Substitutions in an antibody Fv modelled against a RapZ C-terminal domain-containing protein

The starting design was an antibody Fv seated against a patch of loop and helix on a bacterial RapZ C-terminal domain-containing protein. All structures and binding outcomes described here came from computational prediction, not measurement.

Target sequence: MNKLVVDIYSFGFQMSGVPEDLSGNQGGFVFDCRFLPNPGRDPAYADLTGKDPEVIAFLSAKPQVEKLLTHSKAIVDEAIDNYLERGFSHLMVCYGCTGGQHRSVYCAEQLYQYLQSRPVEARLRHVELE

Starting design: VH: QVQLVQSGAEVKKPGSSVKVSCKASGGSFSKYAYHWVRQAPGQGLEWMGGILPIKGTTDYNQRFKGRVTITADESTSTAYMELSSLRSEDTAVYYCARDMGFKRSTGIFEYWGQGTLVTVSS VL: DIVMTQTPLSLSVTPGQPASISCRSSQSLLSSLEVTALHWYLQKPGQSPQLLIYFVSNRASGVPDRFSGSGSGTDFTLKISRVEAEDVGVYYCMQSKQIPFTFGQGTKLEIK

Predicted structure:
């Protein structure tokens, strides 16, 4: 039967904007990744995404990115623990950057991988990659 | 999770062809490149070629020019490698692998199938 | 074709001791994206290869931090700081700078 569903989105603030929570809860988290180092400023990375190994290598080496992920995972875990105890069915978590191609995609992928170890059904959508 | 499941072992005669399948799970099949790597008994690894379905492009190791055909079926999320004019030296385990790149080939093989033994003997 | 040469071809190591494997390419592996297209795979006995390291020094997901890679240009090294029994297998370096992609000959790591 149904576990807690965690819908993870990446998006661009200047593109699609903050996704809507279609579950009707109208809640969840939005993490703004725009303060992180931006590989997209380099033309060589412009056609790559946060799923590309070159971008992953760049972002994974940045302390600021590691810190954002550490703290956002901890915040999300608190909500997950509470929702599991109370029997809530849905949580939305978004990571956004300017274009939705690099920083937000990488961070959303990292949370998705992390949540595979939790008793939740994690779903991932990269809004600007489709 | 991403999983690549290959077709079963085959025994073939010299001069014939073999077609090995690689069914991918994990979604977004057409957006990743799929490569074929073979390993003869007791030997190392040899890249044969790859396909990127979303762009419809293929690349081949020239060593196999004219004998290898790599295709993909998006409706079944399955990549194929066909090797023709088989010789005894083509006896090997054939692996499929998914490229780490998104919508492009990087040559970094992140996920591997279980391998398919093809034995060529008279 | 870019030729990849590994040394040694065989290595016997006492558990808990370090191991080092060298890989040399016949041409520079530096790409236009400021990355070097040199990767390492492990093939454990009876298993498919698995990615260990990509772009010289980046560990693949789930790979323990006792594995590290270094090098530049044409000379590369894979190090295991403390060898464990599960590390037994054949290690391959591999270049993806240009097609055909090519592997080193392999280095067989054994315990004892």
């Amino acid at each position: 039967m149904n576990k807690l569903v965690v819908d993870i989105y990446s998006f661009g603030f200047q593109m699609s904007g903050v996704p809507e929570d279609l579950s009707g809860n109208q809640g969840g988290f939005v993490f703004d990744c725009r303060f992180l180092p931006n590989p997209g400023r380099d033309p060589a990375y412009a056609d790559l995404t946060g799923k590309d190994p070159e971008v992953i290598a760049f972002l994974s080496a940045k302390p600021q990115v590691e810190k954002l992920l550490t703290h956002s995972k901890a915040i999300v875990d608190e909500a997950i623990d509470n929702y599991l105890e109370r029997g809530f069915s849905h949580l939305m978590v978004c990571y956004g950057c300017t274009g939705g191609q690099h920083r937000s995609v990488y961070c959303a992928e990292q949370l998705y991988q992390y949540l595979q170890s939790r008793p939740v059904e994690a779903r991932l959508r990269h809004v600007e990659l489709e | 999770q991403v999983q690549l499941v290959q077709s079963g072992a085959e025994v073939k005669k010299p001069g014939s062809s073999v077609k090995v399948s690689c069914k991918a799970s994990g979604g977004s099949f057409s957006k990743y490149a799929y490569h074929w790597v073979r390993q003869a008994p007791g030997q190392g690894l040899e890249w044969m070629g790859g396909i990127l379905p979303i762009k419809g492009t293929t690349d081949y190791n020239q060593r196999f020019k004219g004998r290898v055909t790599i295709t993909a079926d998006e409706s079944t999320s399955t990549a194929y490698m066909e090797l023709s004019s088989l010789r005894s030296e083509d006896t090997a385990v054939y692996y499929c692998a998914r490229d780490m790149g998104f919508k492009r080939s990087t040559g970094i093989f992140e996920y591997w199938g279980q391998g398919t033994l093809v034995t060529v003997s008279s | 074709d870019i030729v990849m040469t590994q040394t040694p071809l065989s290595l016997s190591v006492t558990p808990g001791q370090p191991a080092s494997i060298s890989c040399r390419s016949s041409q520079s592996l530096l790409s236009s994206l400021e990355v070097t297209a040199l990767h390492w795979y492990l093939q454990k006995p009876g298993q498919s290869p698995q990615l260990l390291i990509y772009f010289v020094s980046n560990r693949a997901s789930g790979v323990p931090d006792r594995f590290s890679g270094s090098g530049s240009g044409t000379d590369f090294t894979l190090k295991i700081s403390r060898v464990e029994a599960e590390d037994v297998g054949v290690y391959y370096c591999m270049q993806s700078k240009q097609i055909p992609f090519t592997f080193g000959q392999g280095t067989k790591l054994e315990i004892k």

Residues are numbered sequentially along each chain, and antibody residues are marked heavy or light. Target P53, in a helix, lay among heavy M100, T106 and I108 of CDR-H3, light Y54 of the framework and light F55 of CDR-L2. Heavy R104 formed salt bridges with target D52 and E54 on either side of that proline, while light L33 and V35 of CDR-L1 also met target E54. Each step was made from, and compared with, the best design so far, called the parent sequence.

Step 1. Heavy T106K, light L33P and light Y54W together were predicted to be severely damaging and were discarded. Heavy T106 and light Y54 had rested against target P53, and light L33 against target A44, Y45 and E54. The variant could not be placed reliably, so its contacts were unknown.

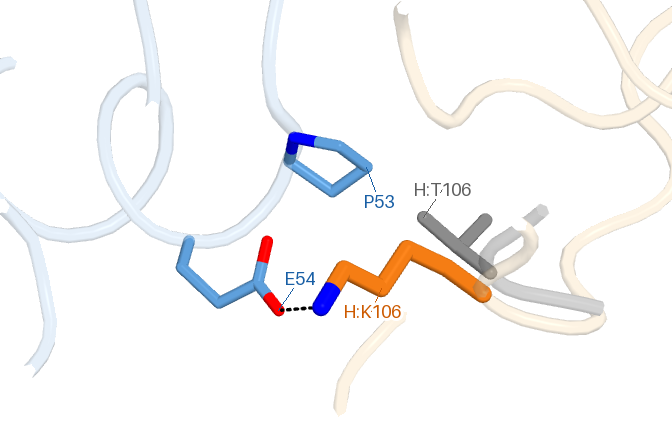
Heavy T106K beside target P53 and E54, with the old side chain gray, the new one orange and the target residues blue. The close-ups each come from a single predicted structure, whose polar contacts are dashed; the text counts only contacts that most of the models share.

Step 2. Light S57R, in CDR-L2, was predicted to be damaging and was dropped. Neither serine nor arginine made a lasting target contact. Elsewhere, heavy F102 lost its packing against target K51, and light L33 against target Y45, suggesting an indirect effect.

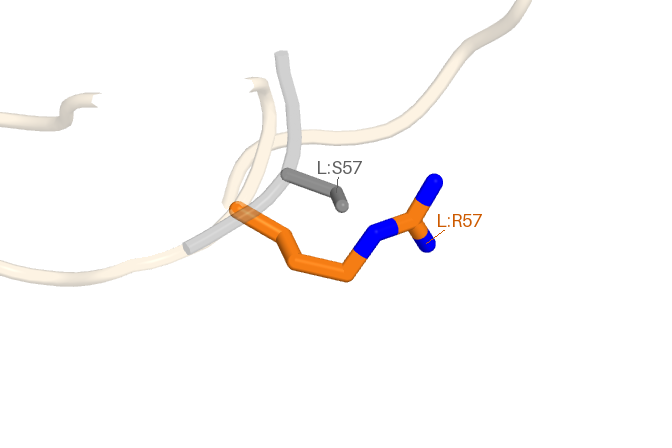
Light S57R, with no target residue near enough to draw.

Step 3. Severe damage was predicted for heavy K31G with light Y54R and F55Y, so the parent sequence stood. Heavy K31 had formed a salt bridge with target E130, and both light-chain rings had lain against target P53. No dependable pose emerged. Removing the bridge or putting a charge beside the nonpolar proline might have been responsible.

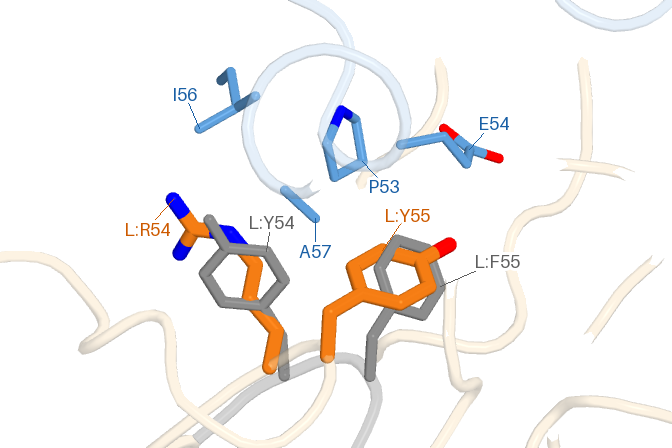
Light F55Y and Y54R with target P53, E54, I56 and A57.

Step 4. The combination of heavy M100L, light L33M and light N58F was predicted to be tolerated but brought no gain and was not kept. The Fv sat differently. Heavy L100 lacked the methionine's contact with target P53, light M33 only grazed target E54, and light F58 met target P53 and I56 instead of A57.

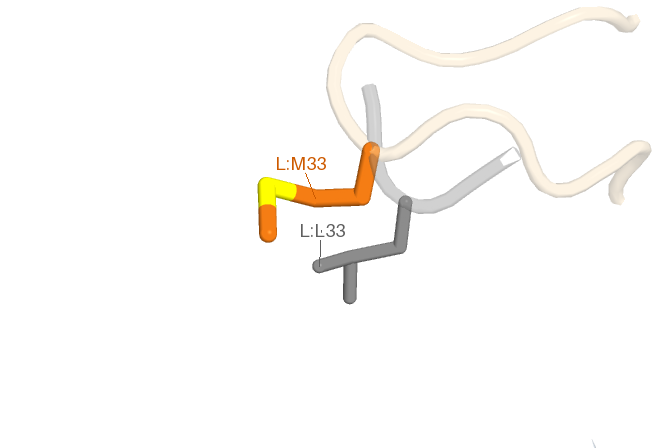
Light L33M, with the old binder laid onto the new pose and no target residue close enough to show.

Step 5. Heavy Y34F, heavy F102W and light N58K were predicted to be damaging as a group and were set aside. Heavy Y34 had made no consistent contact, whereas light N58 had touched target A57. Heavy F102 had leaned on target K51 and made a backbone hydrogen bond to target D52. The new placement was too uncertain to explain the loss.

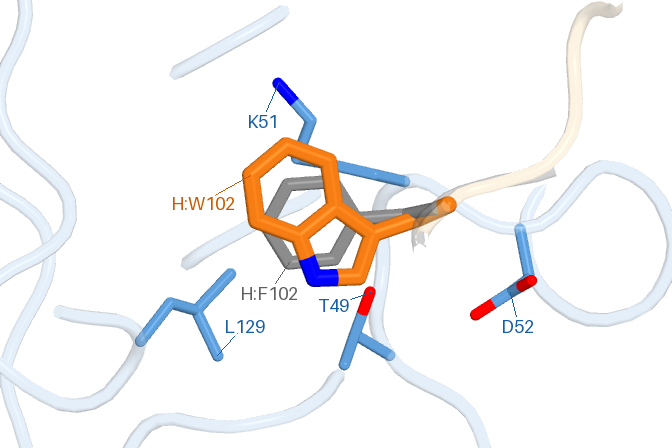
Heavy F102W with target T49, K51, D52 and L129.

Step 6. Heavy F102S was predicted to be advantageous and entered the parent sequence. Serine kept the backbone hydrogen bond to target D52 but gave up the packing against target K51, which also lost its hydrogen bond with heavy Y32. New hydrogen bonds joined light N58 to target S60 and light S61 to target Q113. Removing the bulky ring may have let the light chain settle against these helical residues.

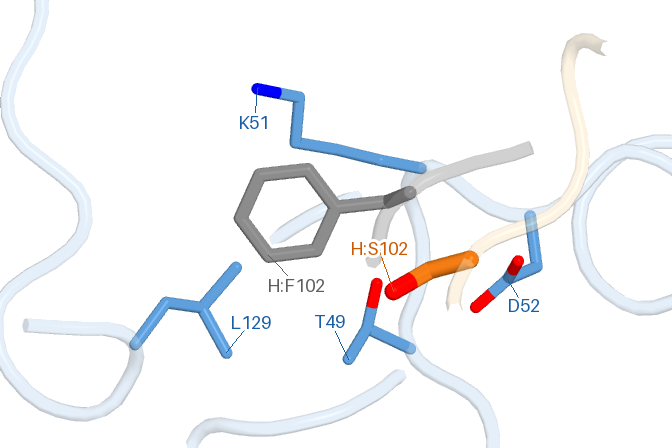
Heavy F102S with target T49, K51, D52 and L129.

Step 7. For heavy R104K, heavy I108R and light L33F, the prediction was severe damage, and none was retained. Heavy R104 had engaged target L48, D52 and E54, heavy I108 had flanked target P53, and light L33 had covered target A44, Y45 and E54. With several parts of the interface altered and no trustworthy pose, no single substitution could be blamed.

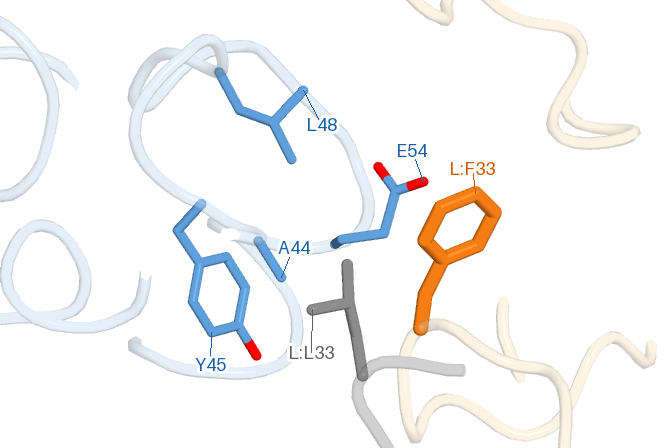
Light L33F, laid onto the earlier design's pose, with target A44, Y45, L48 and E54.

Step 8. Heavy K103S, light S32R and light N58L were jointly predicted to be advantageous, giving a new parent sequence. Light R32 formed a salt bridge with target E54, where serine had made no stable contact. Light L58 stayed against target A57 but lost the hydrogen bond to target S60. Heavy position 103 had no lasting contact before or after, although neighbouring heavy S102 gained a further hydrogen bond to target D52. Better charge pairing was a plausible contributor, but the substitutions were not tested separately.

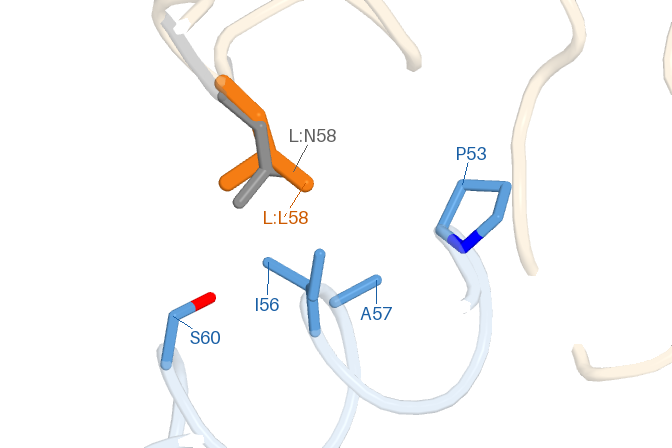
Light N58L with target P53, I56, A57 and S60.

Step 9. Light S57R, repeated in this background, was predicted to be damaging and was rejected. Unlike serine, the arginine engaged the target, hydrogen bonding to its S60 and the backbone of its A57 and touching its A61. Heavy R104 also gained packing against target D52. However, heavy S102 lost its added hydrogen bond and heavy T106 left target P53. The gains apparently did not repay these central losses.

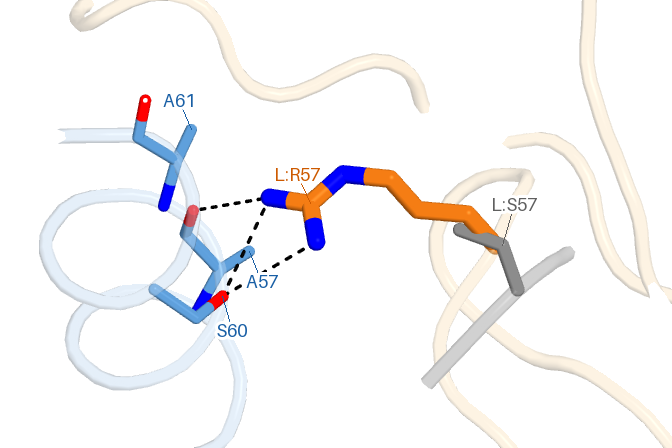
Light S57R with target A57, S60 and A61.

Step 10. Heavy G101R, heavy S102E and light V35M were predicted to be highly damaging and went no further. Heavy G101 had brushed target D52 and P53, heavy S102 had hydrogen bonded to target D52, and light V35 had just reached target A57. The variant's placement was unresolved. Crowding at the former glycine, or repulsion between glutamate and target D52, could have contributed.

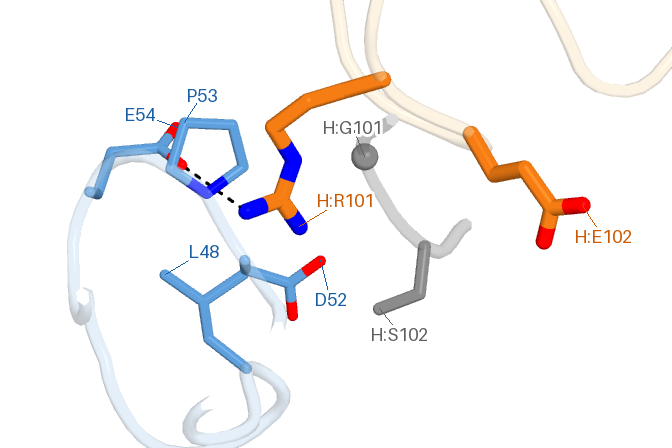
Heavy G101R and S102E with target L48, D52, P53 and E54.

Step 11. Combining heavy R104K, light S57R and light Q98E was predicted to be severely damaging, leaving the parent sequence unchanged. In a shifted pose, lysine kept the salt bridge to target E54 but lost arginine's contacts with target D52 and L48. Light R57 made the same contacts as in step 9, and light position 98 remained without a steady partner. Light F55 gained contact with target A57, but heavy S102 lost its hydrogen bonding to target D52 and heavy T106 left target P53. The weakened hold on target D52 may have mattered.

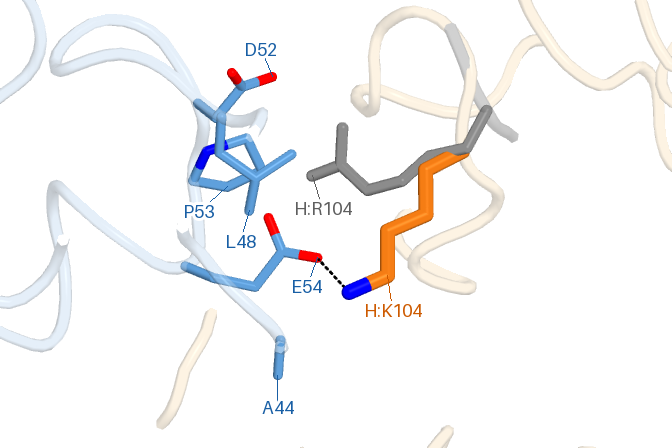
Heavy R104K with target A44, L48, D52, P53 and E54.

Step 12. Heavy T106S was predicted to be tolerated, without benefit, so threonine stayed. Threonine had sat against target P53, whereas the smaller serine only skimmed target P53 and E54. Heavy R104 also lost its salt bridges to target D52 and E54. The contacts did not explain why these losses cost so little.

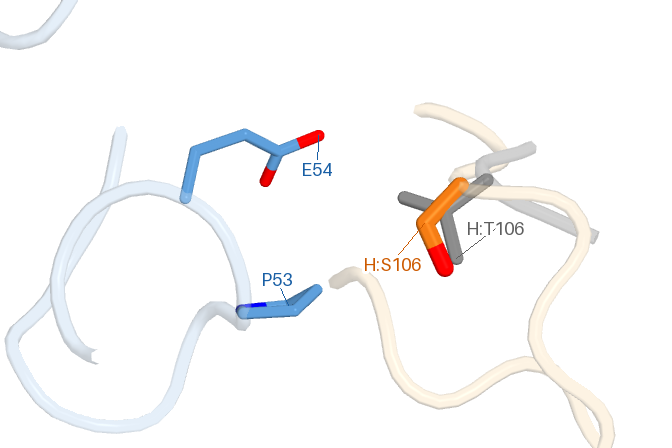
Heavy T106S with target P53 and E54.

Step 13. Light R32Y was predicted to be about neutral and was not adopted. Tyrosine replaced the salt bridge to target E54 with a hydrogen bond, suggesting that an uncharged donor could serve here too.

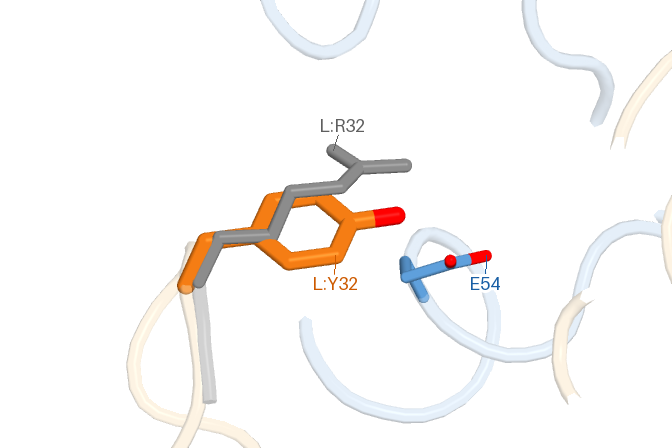
Light R32Y with target E54.

Step 14. A damaging effect was predicted for heavy T106H, which was discarded. Histidine kept the contact with target P53 and added packing and a hydrogen bond to target E54, while heavy R104 exchanged its salt bridges with target D52 and E54 for one with target D47. Because step 12 had lost the same bridges without penalty, the bulk of histidine may have been the problem.

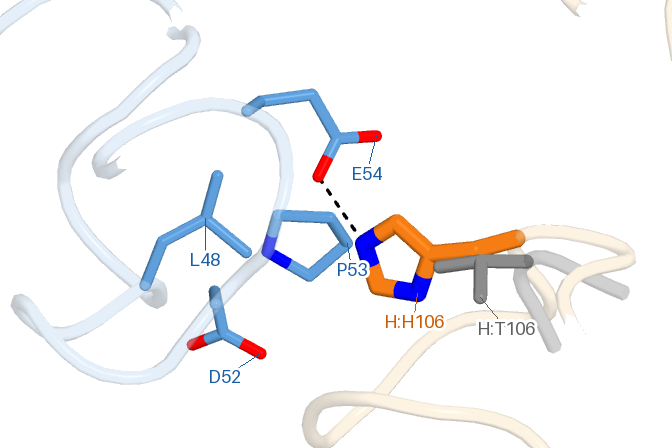
Heavy T106H with target L48, D52, P53 and E54.

The best design was that of step 8, carrying heavy F102S and K103S and light S32R and N58L. It was predicted to be a large improvement on the start, with an interface modelled at moderate confidence.

Final design: VH: QVQLVQSGAEVKKPGSSVKVSCKASGGSFSKYAYHWVRQAPGQGLEWMGGILPIKGTTDYNQRFKGRVTITADESTSTAYMELSSLRSEDTAVYYCARDMGSSRSTGIFEYWGQGTLVTVSS VL: DIVMTQTPLSLSVTPGQPASISCRSSQSLLSRLEVTALHWYLQKPGQSPQLLIYFVSLRASGVPDRFSGSGSGTDFTLKISRVEAEDVGVYYCMQSKQIPFTFGQGTKLEIK

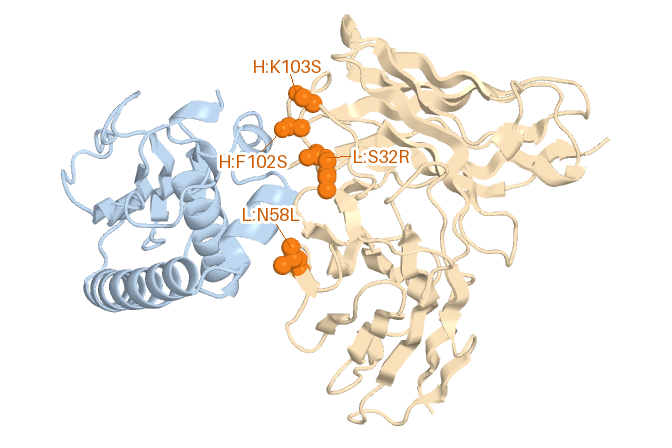
The final complex, with the target pale blue, the binder pale orange and the side chains that differ from the start as orange spheres.

Against this target, the predictions favored an uncharged pocket around its P53, built from heavy M100, T106 and I108 and aromatic light Y54 and F55. The flanking acids suited polar partners: a small serine at heavy 102 for target D52, arginine or tyrosine at light 32 for target E54, and arginine at heavy 104 spanning both, although that residue was never substituted alone. Leucines at light 33 and 58 supplied nonpolar contacts with target Y45 and A57, respectively. The predictions disfavored arginine at light 57, even when it added contacts, and preferred small side chains to rings at heavy 102 and 106. They also argued against new charges around target P53 or an acid facing target D52, though that evidence came only from combined substitutions.